# Editing an antibody Fv against yeast ribosomal protein mL61

The target is large ribosomal subunit protein mL61 from Saccharomyces cerevisiae.

Target sequence: MSKVAQQLKFLNKISATTRLPQILVDPKKYSGLRLTFQTKNHNGHMGARVFWHNYLPTLQFYNPRMKFDVIRIKNEDKQKSVPCKLEILSHEGSVVETIDMRNKMHEDIMKDLLDKIEHVPLPENEIIRVGPQESII

Starting Fv, with heavy (HC) and light (LC) chains each numbered sequentially: VH: QVQLVQSGAEVKKPGASVKVSCKASGYTFTYSELNWMRQAPGQGLEWMGWIYTAFNSTKYADKFQGRVTFTLDTSISTAYMELSRLRSDDTAVYYCARGSPVSFYFGYWGQGTLVTVSS VL: DVVMTQSPLSLPVTLGQPASISCRSSQSVQTSFGSTLLHWYLQKPGQSPQLLIYKASNRFSGVPDRFSGSGSGTDFTLKISRVEAEDVGVYYCMQSLYLPDTFGQGTKLEIK

Co-folded model of the target and the binder:
Amino acid sequence: MSKVAQQLKFLNKISATTRLPQILVDPKKYSGLRLTFQTKNHNGHMGARVFWHNYLPTLQFYNPRMKFDVIRIKNEDKQKSVPCKLEILSHEGSVVETIDMRNKMHEDIMKDLLDKIEHVPLPENEIIRVGPQESII
Amino acid sequence: QVQLVQSGAEVKKPGASVKVSCKASGYTFTYSELNWMRQAPGQGLEWMGWIYTAFNSTKYADKFQGRVTFTLDTSISTAYMELSRLRSDDTAVYYCARGSPVSFYFGYWGQGTLVTVSS
Amino acid sequence: DVVMTQSPLSLPVTLGQPASISCRSSQSVQTSFGSTLLHWYLQKPGQSPQLLIYKASNRFSGVPDRFSGSGSGTDFTLKISRVEAEDVGVYYCMQSLYLPDTFGQGTKLEIK
Repeated sequence: MSKVAQQLKFLNKISATTRLPQILVDPKKYSGLRLTFQTKNHNGHMGARVFWHNYLPTLQFYNPRMKFDVIRIKNEDKQKSVPCKLEILSHEGSVVETIDMRNKMHEDIMKDLLDKIEHVPLPENEIIRVGPQESII
Repeated sequence: QVQLVQSGAEVKKPGASVKVSCKASGYTFTYSELNWMRQAPGQGLEWMGWIYTAFNSTKYADKFQGRVTFTLDTSISTAYMELSRLRSDDTAVYYCARGSPVSFYFGYWGQGTLVTVSS
Repeated sequence: DVVMTQSPLSLPVTLGQPASISCRSSQSVQTSFGSTLLHWYLQKPGQSPQLLIYKASNRFSGVPDRFSGSGSGTDFTLKISRVEAEDVGVYYCMQSLYLPDTFGQGTKLEIK
């Protein structure tokens, strides 16, 4: 597979094939999302990391006016518990909702987000698919 | 084909209100920003605000806050802009335009509605 | 508010010659994914504005390939490789990343 074909596959994963986070969020109500979790995967933090890598890019792609902050906490001690949370932010900077990400799969974290945040799914004809002659970035 | 058709020209006295309609066809009305701009004679384009049809959410430019109201009638795919307490410097052509859902560029514009405010 | 500054404001051009219009934003209009939300419109005499270029460099459907856009960060350029009579009008840049959406002052292109 050529370098161009590999780049297109990566871009289309963000824009088109990762379906669950293909939503529009009400820009009047929310300024962004903030993820807080540890750098190591122990104590149930793996799902937060997978959400960050696999879902957050698609959310950012379709909601470019929102801010997406990721805060990583260094914690080497498997006996110590640190925050593992997803916060929905208002324009005034307050936390509207908090979602506990601990011990959840990334898909379940996304479903919890959909239950809390006002959104609409993108219709199929608005999903962006990148061909050889187009740039999405 | 995507079309935005606006209501006809209006002549108003200072202190009155005007309501301009924008009827959409050829696309799914519920997934777009519908933006309102105006252009005074010989002047540039000025953004007045938008209505996000999916959420019925409005944003007004600060200059117009308190004087402008955007509304929808989704049953006939029509948006409305009402501007109150008109002044002579509100004389302008008023445009609606469809904003794309991700990049917010205006690919389709209405034909414009001239509003003349004269004493 | 993001201020968009166009240069020149008046552009007389000889038919068939190239033309270049500059637009500068007071802050970056680039998303975290690197997309640039800077767009160009042409308003021909007596008409509504029409989209020419979206996201700095992408030609909208039906726009001739003599139009091209470039730039990143805060400095953007619209080029016409050979000006035709139908290109007469006022050109506007617009940013759409930060609300309110803001336009440049316009550049009036005319044939001299």

All structures and outcomes here come from computation, not from experiment.

## HC Y52N + LC K55S + LC L99D

HC Y52 in CDR-H2 rests on target P27, and LC L99 in CDR-L3 on target R65, while LC K55 in CDR-L2 has no stable partner. The mutant ranks far lower than the starting design, which remains the current lead. No reliable complex is modelled. Losing two packing side chains may be responsible, but their effects cannot be separated.

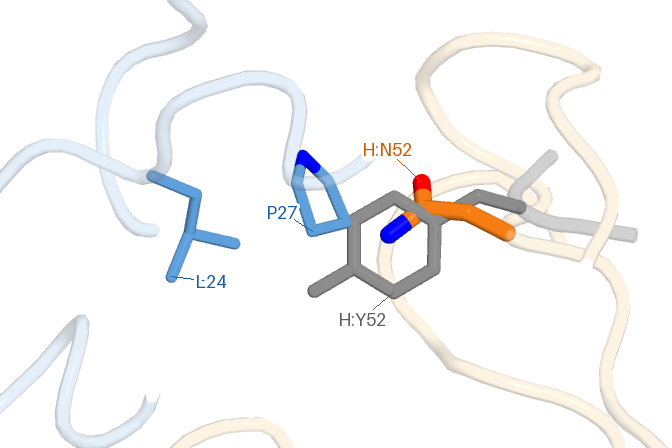
HC Y52N is shown near target L24 and P27, with the old side chain gray, the new one orange and target residues blue. Only one of the repeated predictions is pictured each time, with dashes for its possible hydrogen bonds; some don't hold up in repeat predictions, and the text doesn't count them.

## LC S32L + LC G34W + LC S35D

Of these CDR-L1 residues, only LC S32 reaches the target, grazing its Q60. Predicted affinity is essentially unchanged. LC W34 finds target F10 and L11, but the added hydrophobic contact brings no net gain, and the edits are dropped.

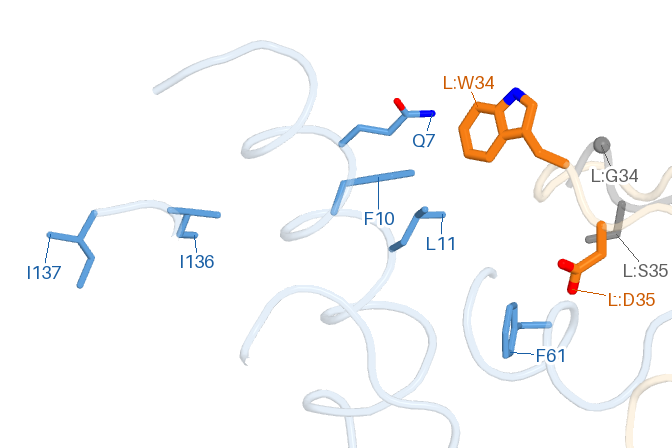
LC G34W + LC S35D are shown with target F10, L11 and F61.

## HC T58A + HC F104L + LC S35L

HC T58 in CDR-H2 hydrogen-bonds through its backbone to target K28, HC F104 in CDR-H3 covers target P64 and R65, and LC S35 is free. This mutant scores level with the current lead and is not kept. Both HC positions retain their contacts, suggesting that smaller side chains suffice, and LC L35 meets target I136 and I137.

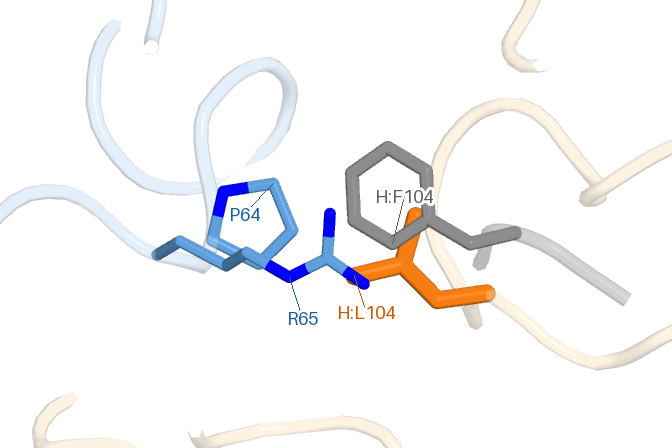
HC F104L is shown with target P64 and R65.

## HC T58Y

Tyrosine replaces the threonine whose backbone bonds to target K28. The ranking hardly moves, and the current lead stays. The bond survives, as expected of a main-chain interaction.

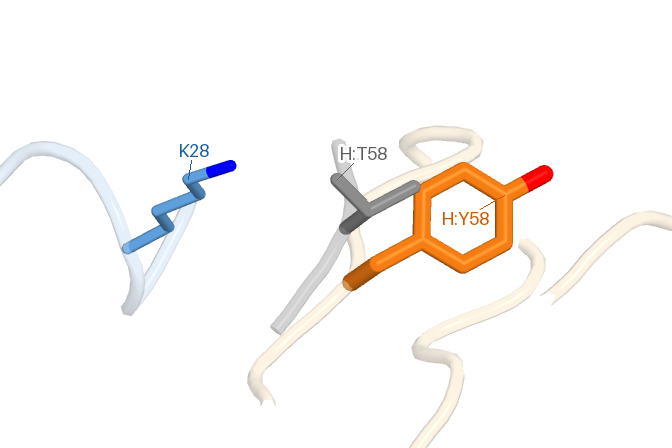
HC T58Y is shown beside target K28.

## LC T31P

LC T31 in CDR-L1 lies against target P64. With proline, predicted affinity is lower. That contact persists, but LC F33 loses target I14 and F61, perhaps because proline constrains the loop.

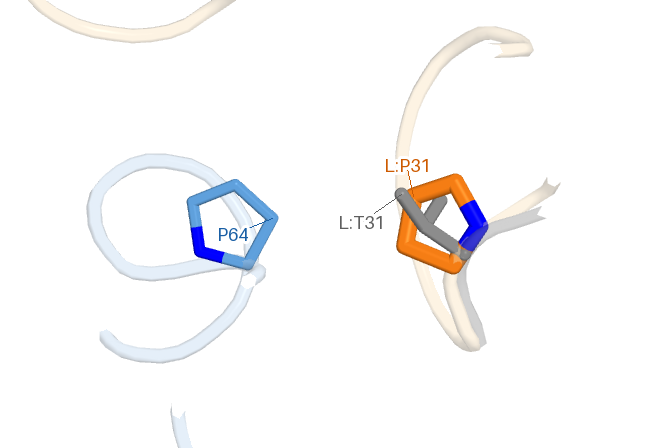
LC T31P is shown beside target P64.

## HC S57Y + LC K55Q + LC D101Y

HC S57 in CDR-H2 hydrogen-bonds to target D26 and touches K28. LC D101 in CDR-L3 forms a salt bridge with target R65, and LC K55 is unengaged. The mutant scores far below the current lead. It has no dependable binding geometry, possibly because two bulky rings replace small polar contacts.

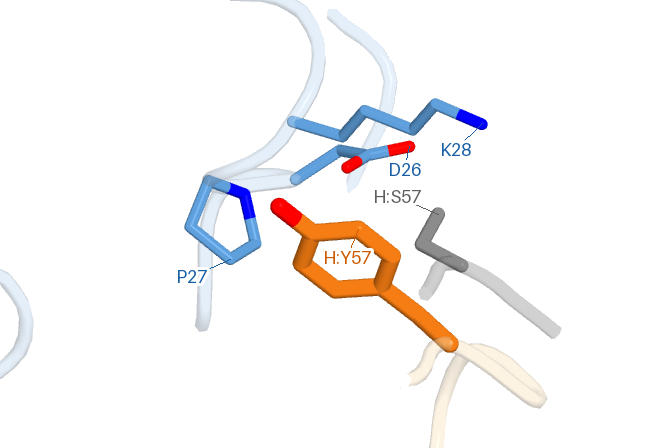
HC S57Y is shown with target D26, P27 and K28.

## HC Y31I + HC A54V + LC S35N

HC Y31 in CDR-H1 contacts target V120 and P123, HC A54 in CDR-H2 also meets V120, and LC S35 has no partner. Predicted affinity stays about the same, so nothing is carried forward. LC N35 bonds to the backbone of target I136, but the salt bridge from HC R98 to target E126 disappears; gains and losses may cancel.

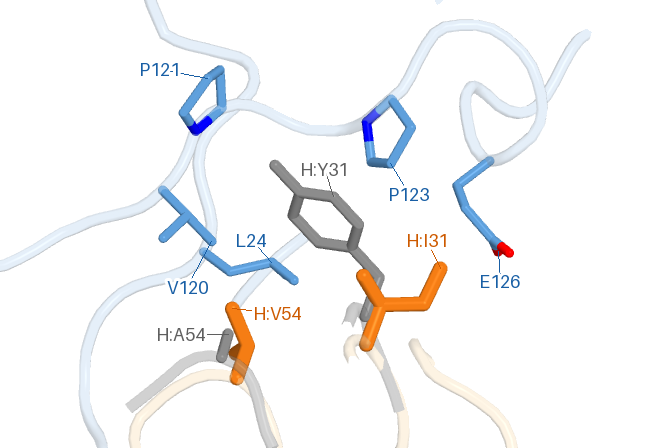
HC Y31I + HC A54V are shown with target V120, P123 and E126.

## HC V102M + HC F104E + LC L97E

In CDR-H3, HC V102 contacts target Y62 and I128, and HC F104 covers target P64 and R65, which LC L97 in CDR-L3 only brushes. The mutant ranks lower. Yet both glutamates form salt bridges, HC E104 with target R65 and LC E97 with target K67. These may not repay the cost of stripping water from the charges.

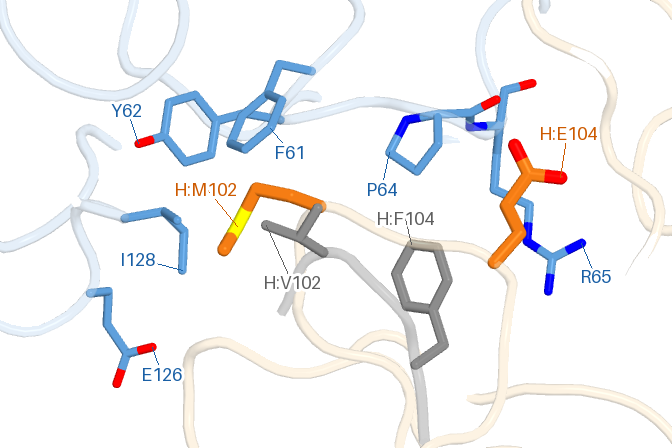
HC V102M + HC F104E are shown with target Y62, P64, R65 and I128.

## HC P101L

HC P101 in CDR-H3 sits against target E126. Predicted affinity is higher with leucine, and this mutant becomes the current lead. HC L101 reaches target L24, Y62, L122 and I128. Covering this hydrophobic patch apparently outweighs losing the HC R98 salt bridge and the HC T58 backbone bond.

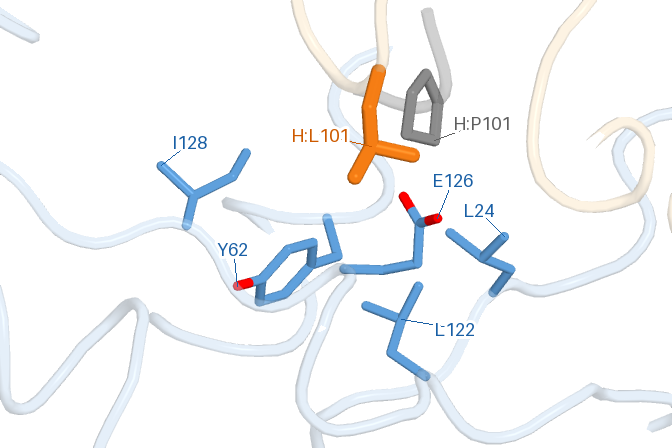
HC P101L is shown with target L24, Y62, L122, E126 and I128.

## HC G99E + HC F104L + LC D101L

HC G99 in CDR-H3 has no steady contact, HC F104 covers target P64 and R65, and LC D101 pairs with that arginine. The mutant scores slightly above the current lead and replaces it. HC E99 now forms a salt bridge with target R65, LC L101 only grazes it, and HC L104 preserves the packing. Relocating the acid may help, although no edit is isolated.

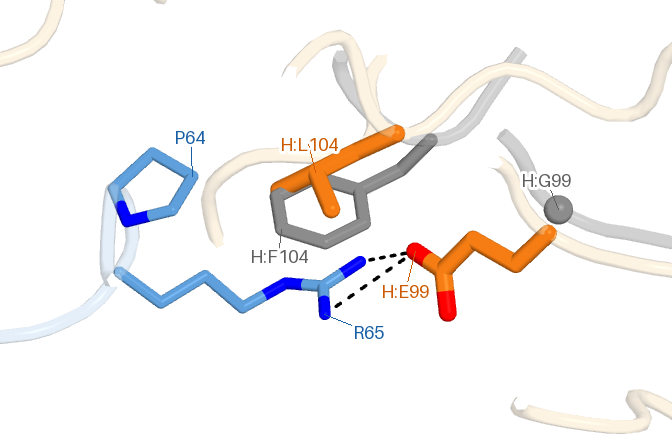
HC G99E + HC F104L are shown with target P64 and R65.

## HC Y52W + LC T31N + LC F33L

HC Y52 now touches target L24 and P27. In CDR-L1, LC T31 grazes target P64, and LC F33 lies on target I14, P57 and Q60. The mutant ranks about equal and is set aside. HC W52 keeps the same partners, LC N31 bonds to the backbone of target P64, and LC L33 trades target I14 for F61 and I137.

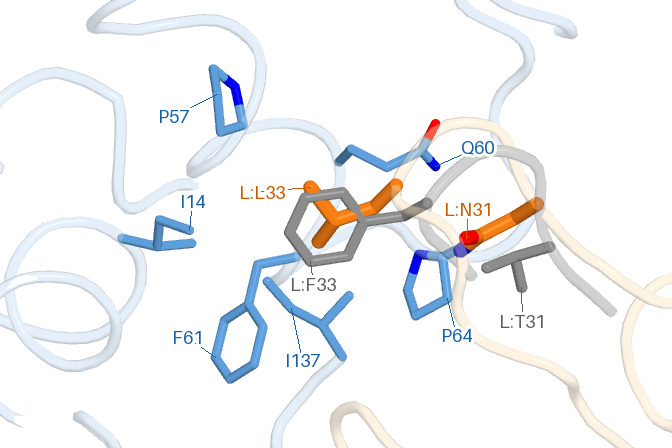
LC T31N + LC F33L are shown with target P57, Q60, F61 and P64.

## HC E33L + LC F33N + LC L101P

HC E33 in CDR-H1, originally paired with target R65, no longer has a steady partner. LC F33 contacts target I14, P57 and Q60, and LC L101 brushes target R65. Predicted affinity is slightly higher, and all three edits are kept. The new side chains make only marginal contacts, which do not explain the gain. Removing a redundant acid near HC E99 is one possibility.

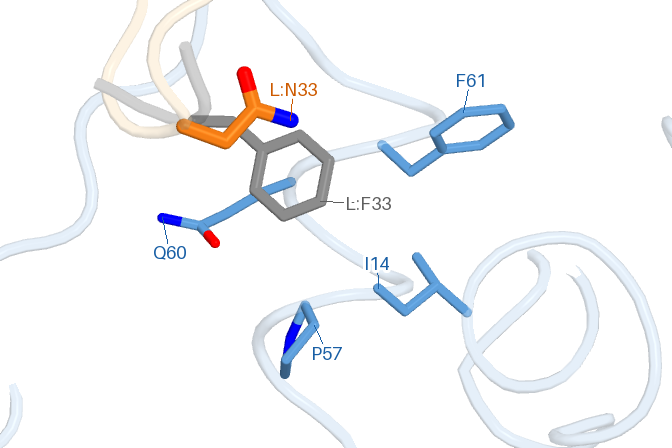
LC F33N is shown with target I14, P57, Q60 and F61.

## HC L101P

This edit restores proline where leucine contacts target L24 and Y62. The mutant scores below the current lead. Proline merely skims target Y62, P64 and E126, supporting the inference that leucine's hydrophobic reach matters.

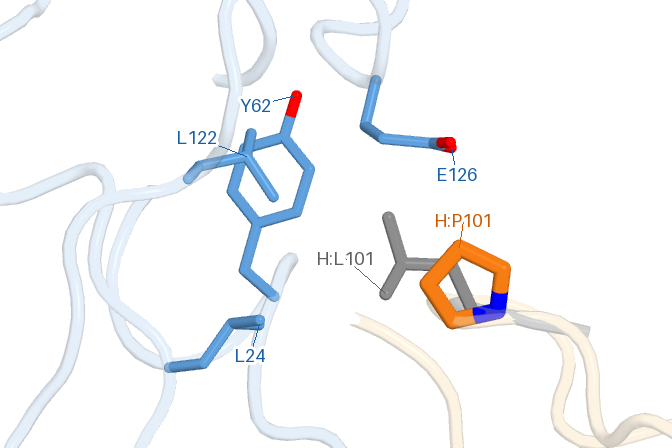
HC L101P is shown with target L24, Y62, L122 and E126.

## LC T31N + LC S32G

LC T31 lightly touches target P64, while LC S32 skims target Q60 and M66 to F68. The pair ranks slightly higher and joins the current lead. LC N31 hydrogen-bonds to the backbone of target P64. That bond also appeared in an earlier mutant without a net gain, so glycine's flexibility or the surrounding edits may matter too.

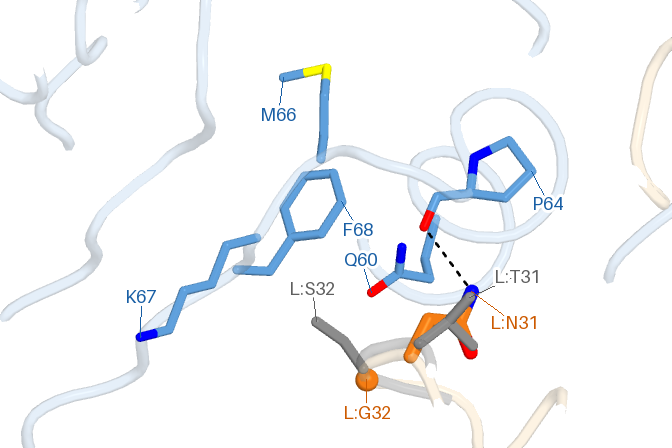
LC T31N + LC S32G are shown with target Q60, P64 and K67.

## HC A54M + LC N33T + LC L37S

HC A54 grazes target V120. In CDR-L1, LC N33 rests on target Q60, and LC L37 brushes target P64. Predicted affinity is lower. HC M54 gains packing against target L24 and V120, but LC S37 makes no steady contact and HC L101 loses target Y62. These losses may outweigh the gain.

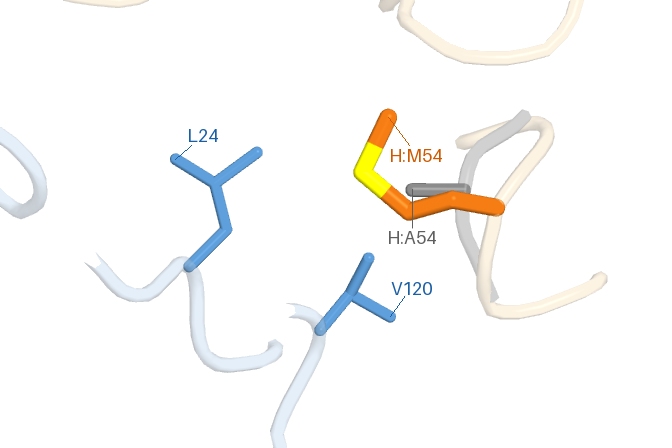
HC A54M is shown with target L24 and V120.

## LC S96W + LC L99E

Both CDR-L3 residues hold target R65, LC S96 by a backbone hydrogen bond and LC L99 by packing. The mutant ranks lower than the current lead. LC W96 lies against the arginine without that bond, and LC E99 scarcely reaches it. Added bulk and charge probably disturb the fit around it.

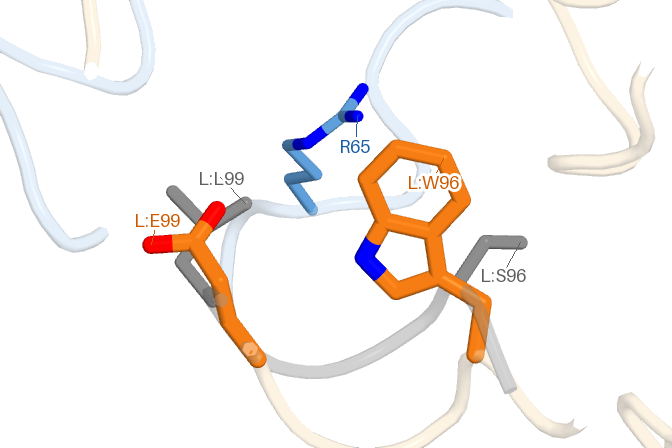
LC S96W + LC L99E are shown around target R65.

## LC N58L

LC N58 in CDR-L2 has no lasting target contact. Predicted affinity is about the same, and asparagine stays. Leucine only grazes target I136, probably too peripherally to matter.

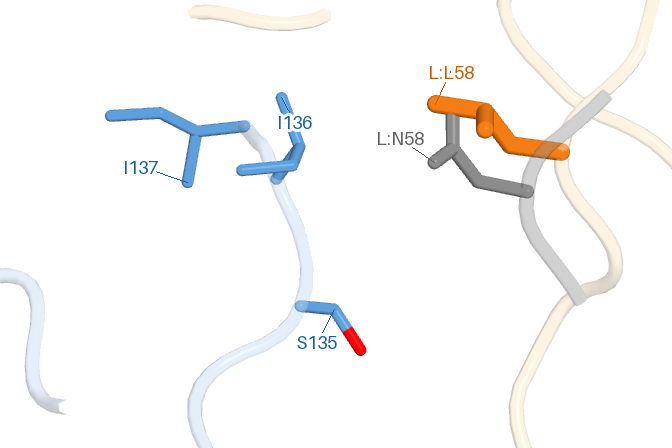
LC N58L is shown with target S135, I136 and I137.

## HC L104W + LC N31Q + LC K55I

HC L104 covers target P64 and R65, while LC N31 and LC K55 bond to the target backbone at P64 and I137, respectively. The mutant scores far below the current lead. No trustworthy complex emerges, so crowding by tryptophan and loss of the two bonds are only possible causes.

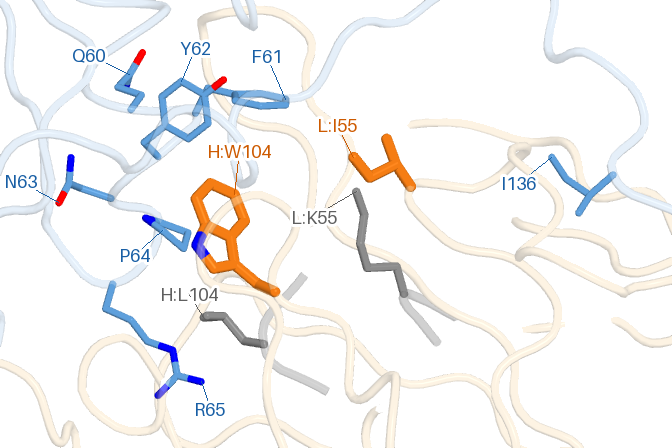
HC L104W + LC K55I are shown with target P64, R65 and I136.

## HC T58A + HC L101P

HC T58 makes its backbone bond to target K28, and HC L101 contacts target L24 and Y62. Predicted affinity is lower, and the current lead stands. HC A58 keeps the bond, whereas HC P101 gives up the hydrophobic packing. Proline is the likely cause, since it also ranks lower alone.

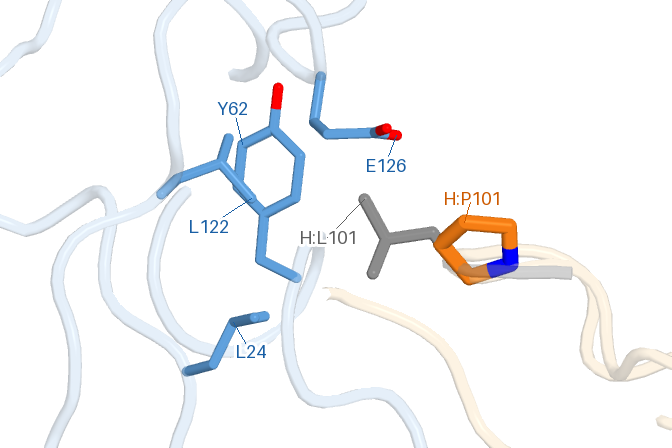
HC L101P is shown near target L24, Y62, L122 and E126.

## The final design and what the target favors

The best design carries HC E33L + HC G99E + HC P101L + HC F104L + LC T31N + LC S32G + LC F33N + LC D101P. Its interface is confidently modelled, and its predicted affinity is far higher than that of the start.

Final sequence: VH: QVQLVQSGAEVKKPGASVKVSCKASGYTFTYSLLNWMRQAPGQGLEWMGWIYTAFNSTKYADKFQGRVTFTLDTSISTAYMELSRLRSDDTAVYYCARESLVSLYFGYWGQGTLVTVSS VL: DVVMTQSPLSLPVTLGQPASISCRSSQSVQNGNGSTLLHWYLQKPGQSPQLLIYKASNRFSGVPDRFSGSGSGTDFTLKISRVEAEDVGVYYCMQSLYLPPTFGQGTKLEIK

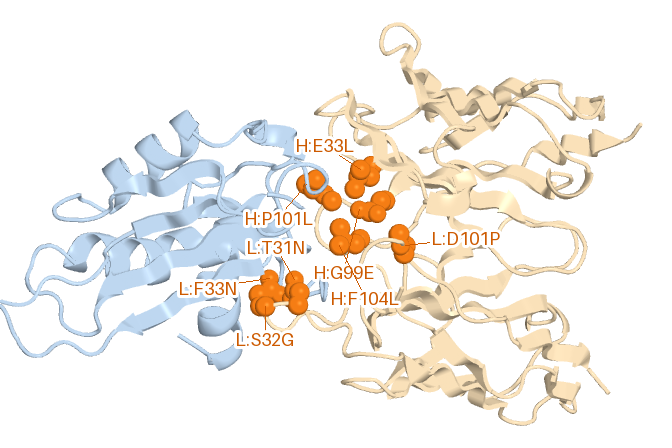
The final complex is shown with the target pale blue, the binder pale orange and side chains that differ from the start as orange spheres.

The predictions most clearly favor leucine at HC 101, reaching the hydrophobic patch at target L24 and Y62; single edits in both directions support it. Beside it, HC V102 covers target F61, Y62 and I128.

Around target P64 and R65, they favor a well-placed acid amid nonpolar packing: glutamate at HC 99, leucine or phenylalanine at HC 104, and contacts from HC W50 and LC L99. Hydrogen bonds from the LC S96 backbone and from LC N31 complete the site. These preferences rest on combined edits and are less certain.

The aromatic residues HC Y31, HC W50, HC Y52 and HC F55 cover target L24 to P27 and the loop around V120. HC S57 bonds to target D26 and LC K55 to target I137. Every mutant replacing that lysine ranks far lower, though always alongside other edits. HC 58, which uses its backbone, tolerates different side chains.

The predictions disfavor proline at HC 101 or LC 31 and, less certainly, large new aromatics or further acids around target R65. Extra contacts at the rim bring little predicted benefit, so preserving the central packing comes first.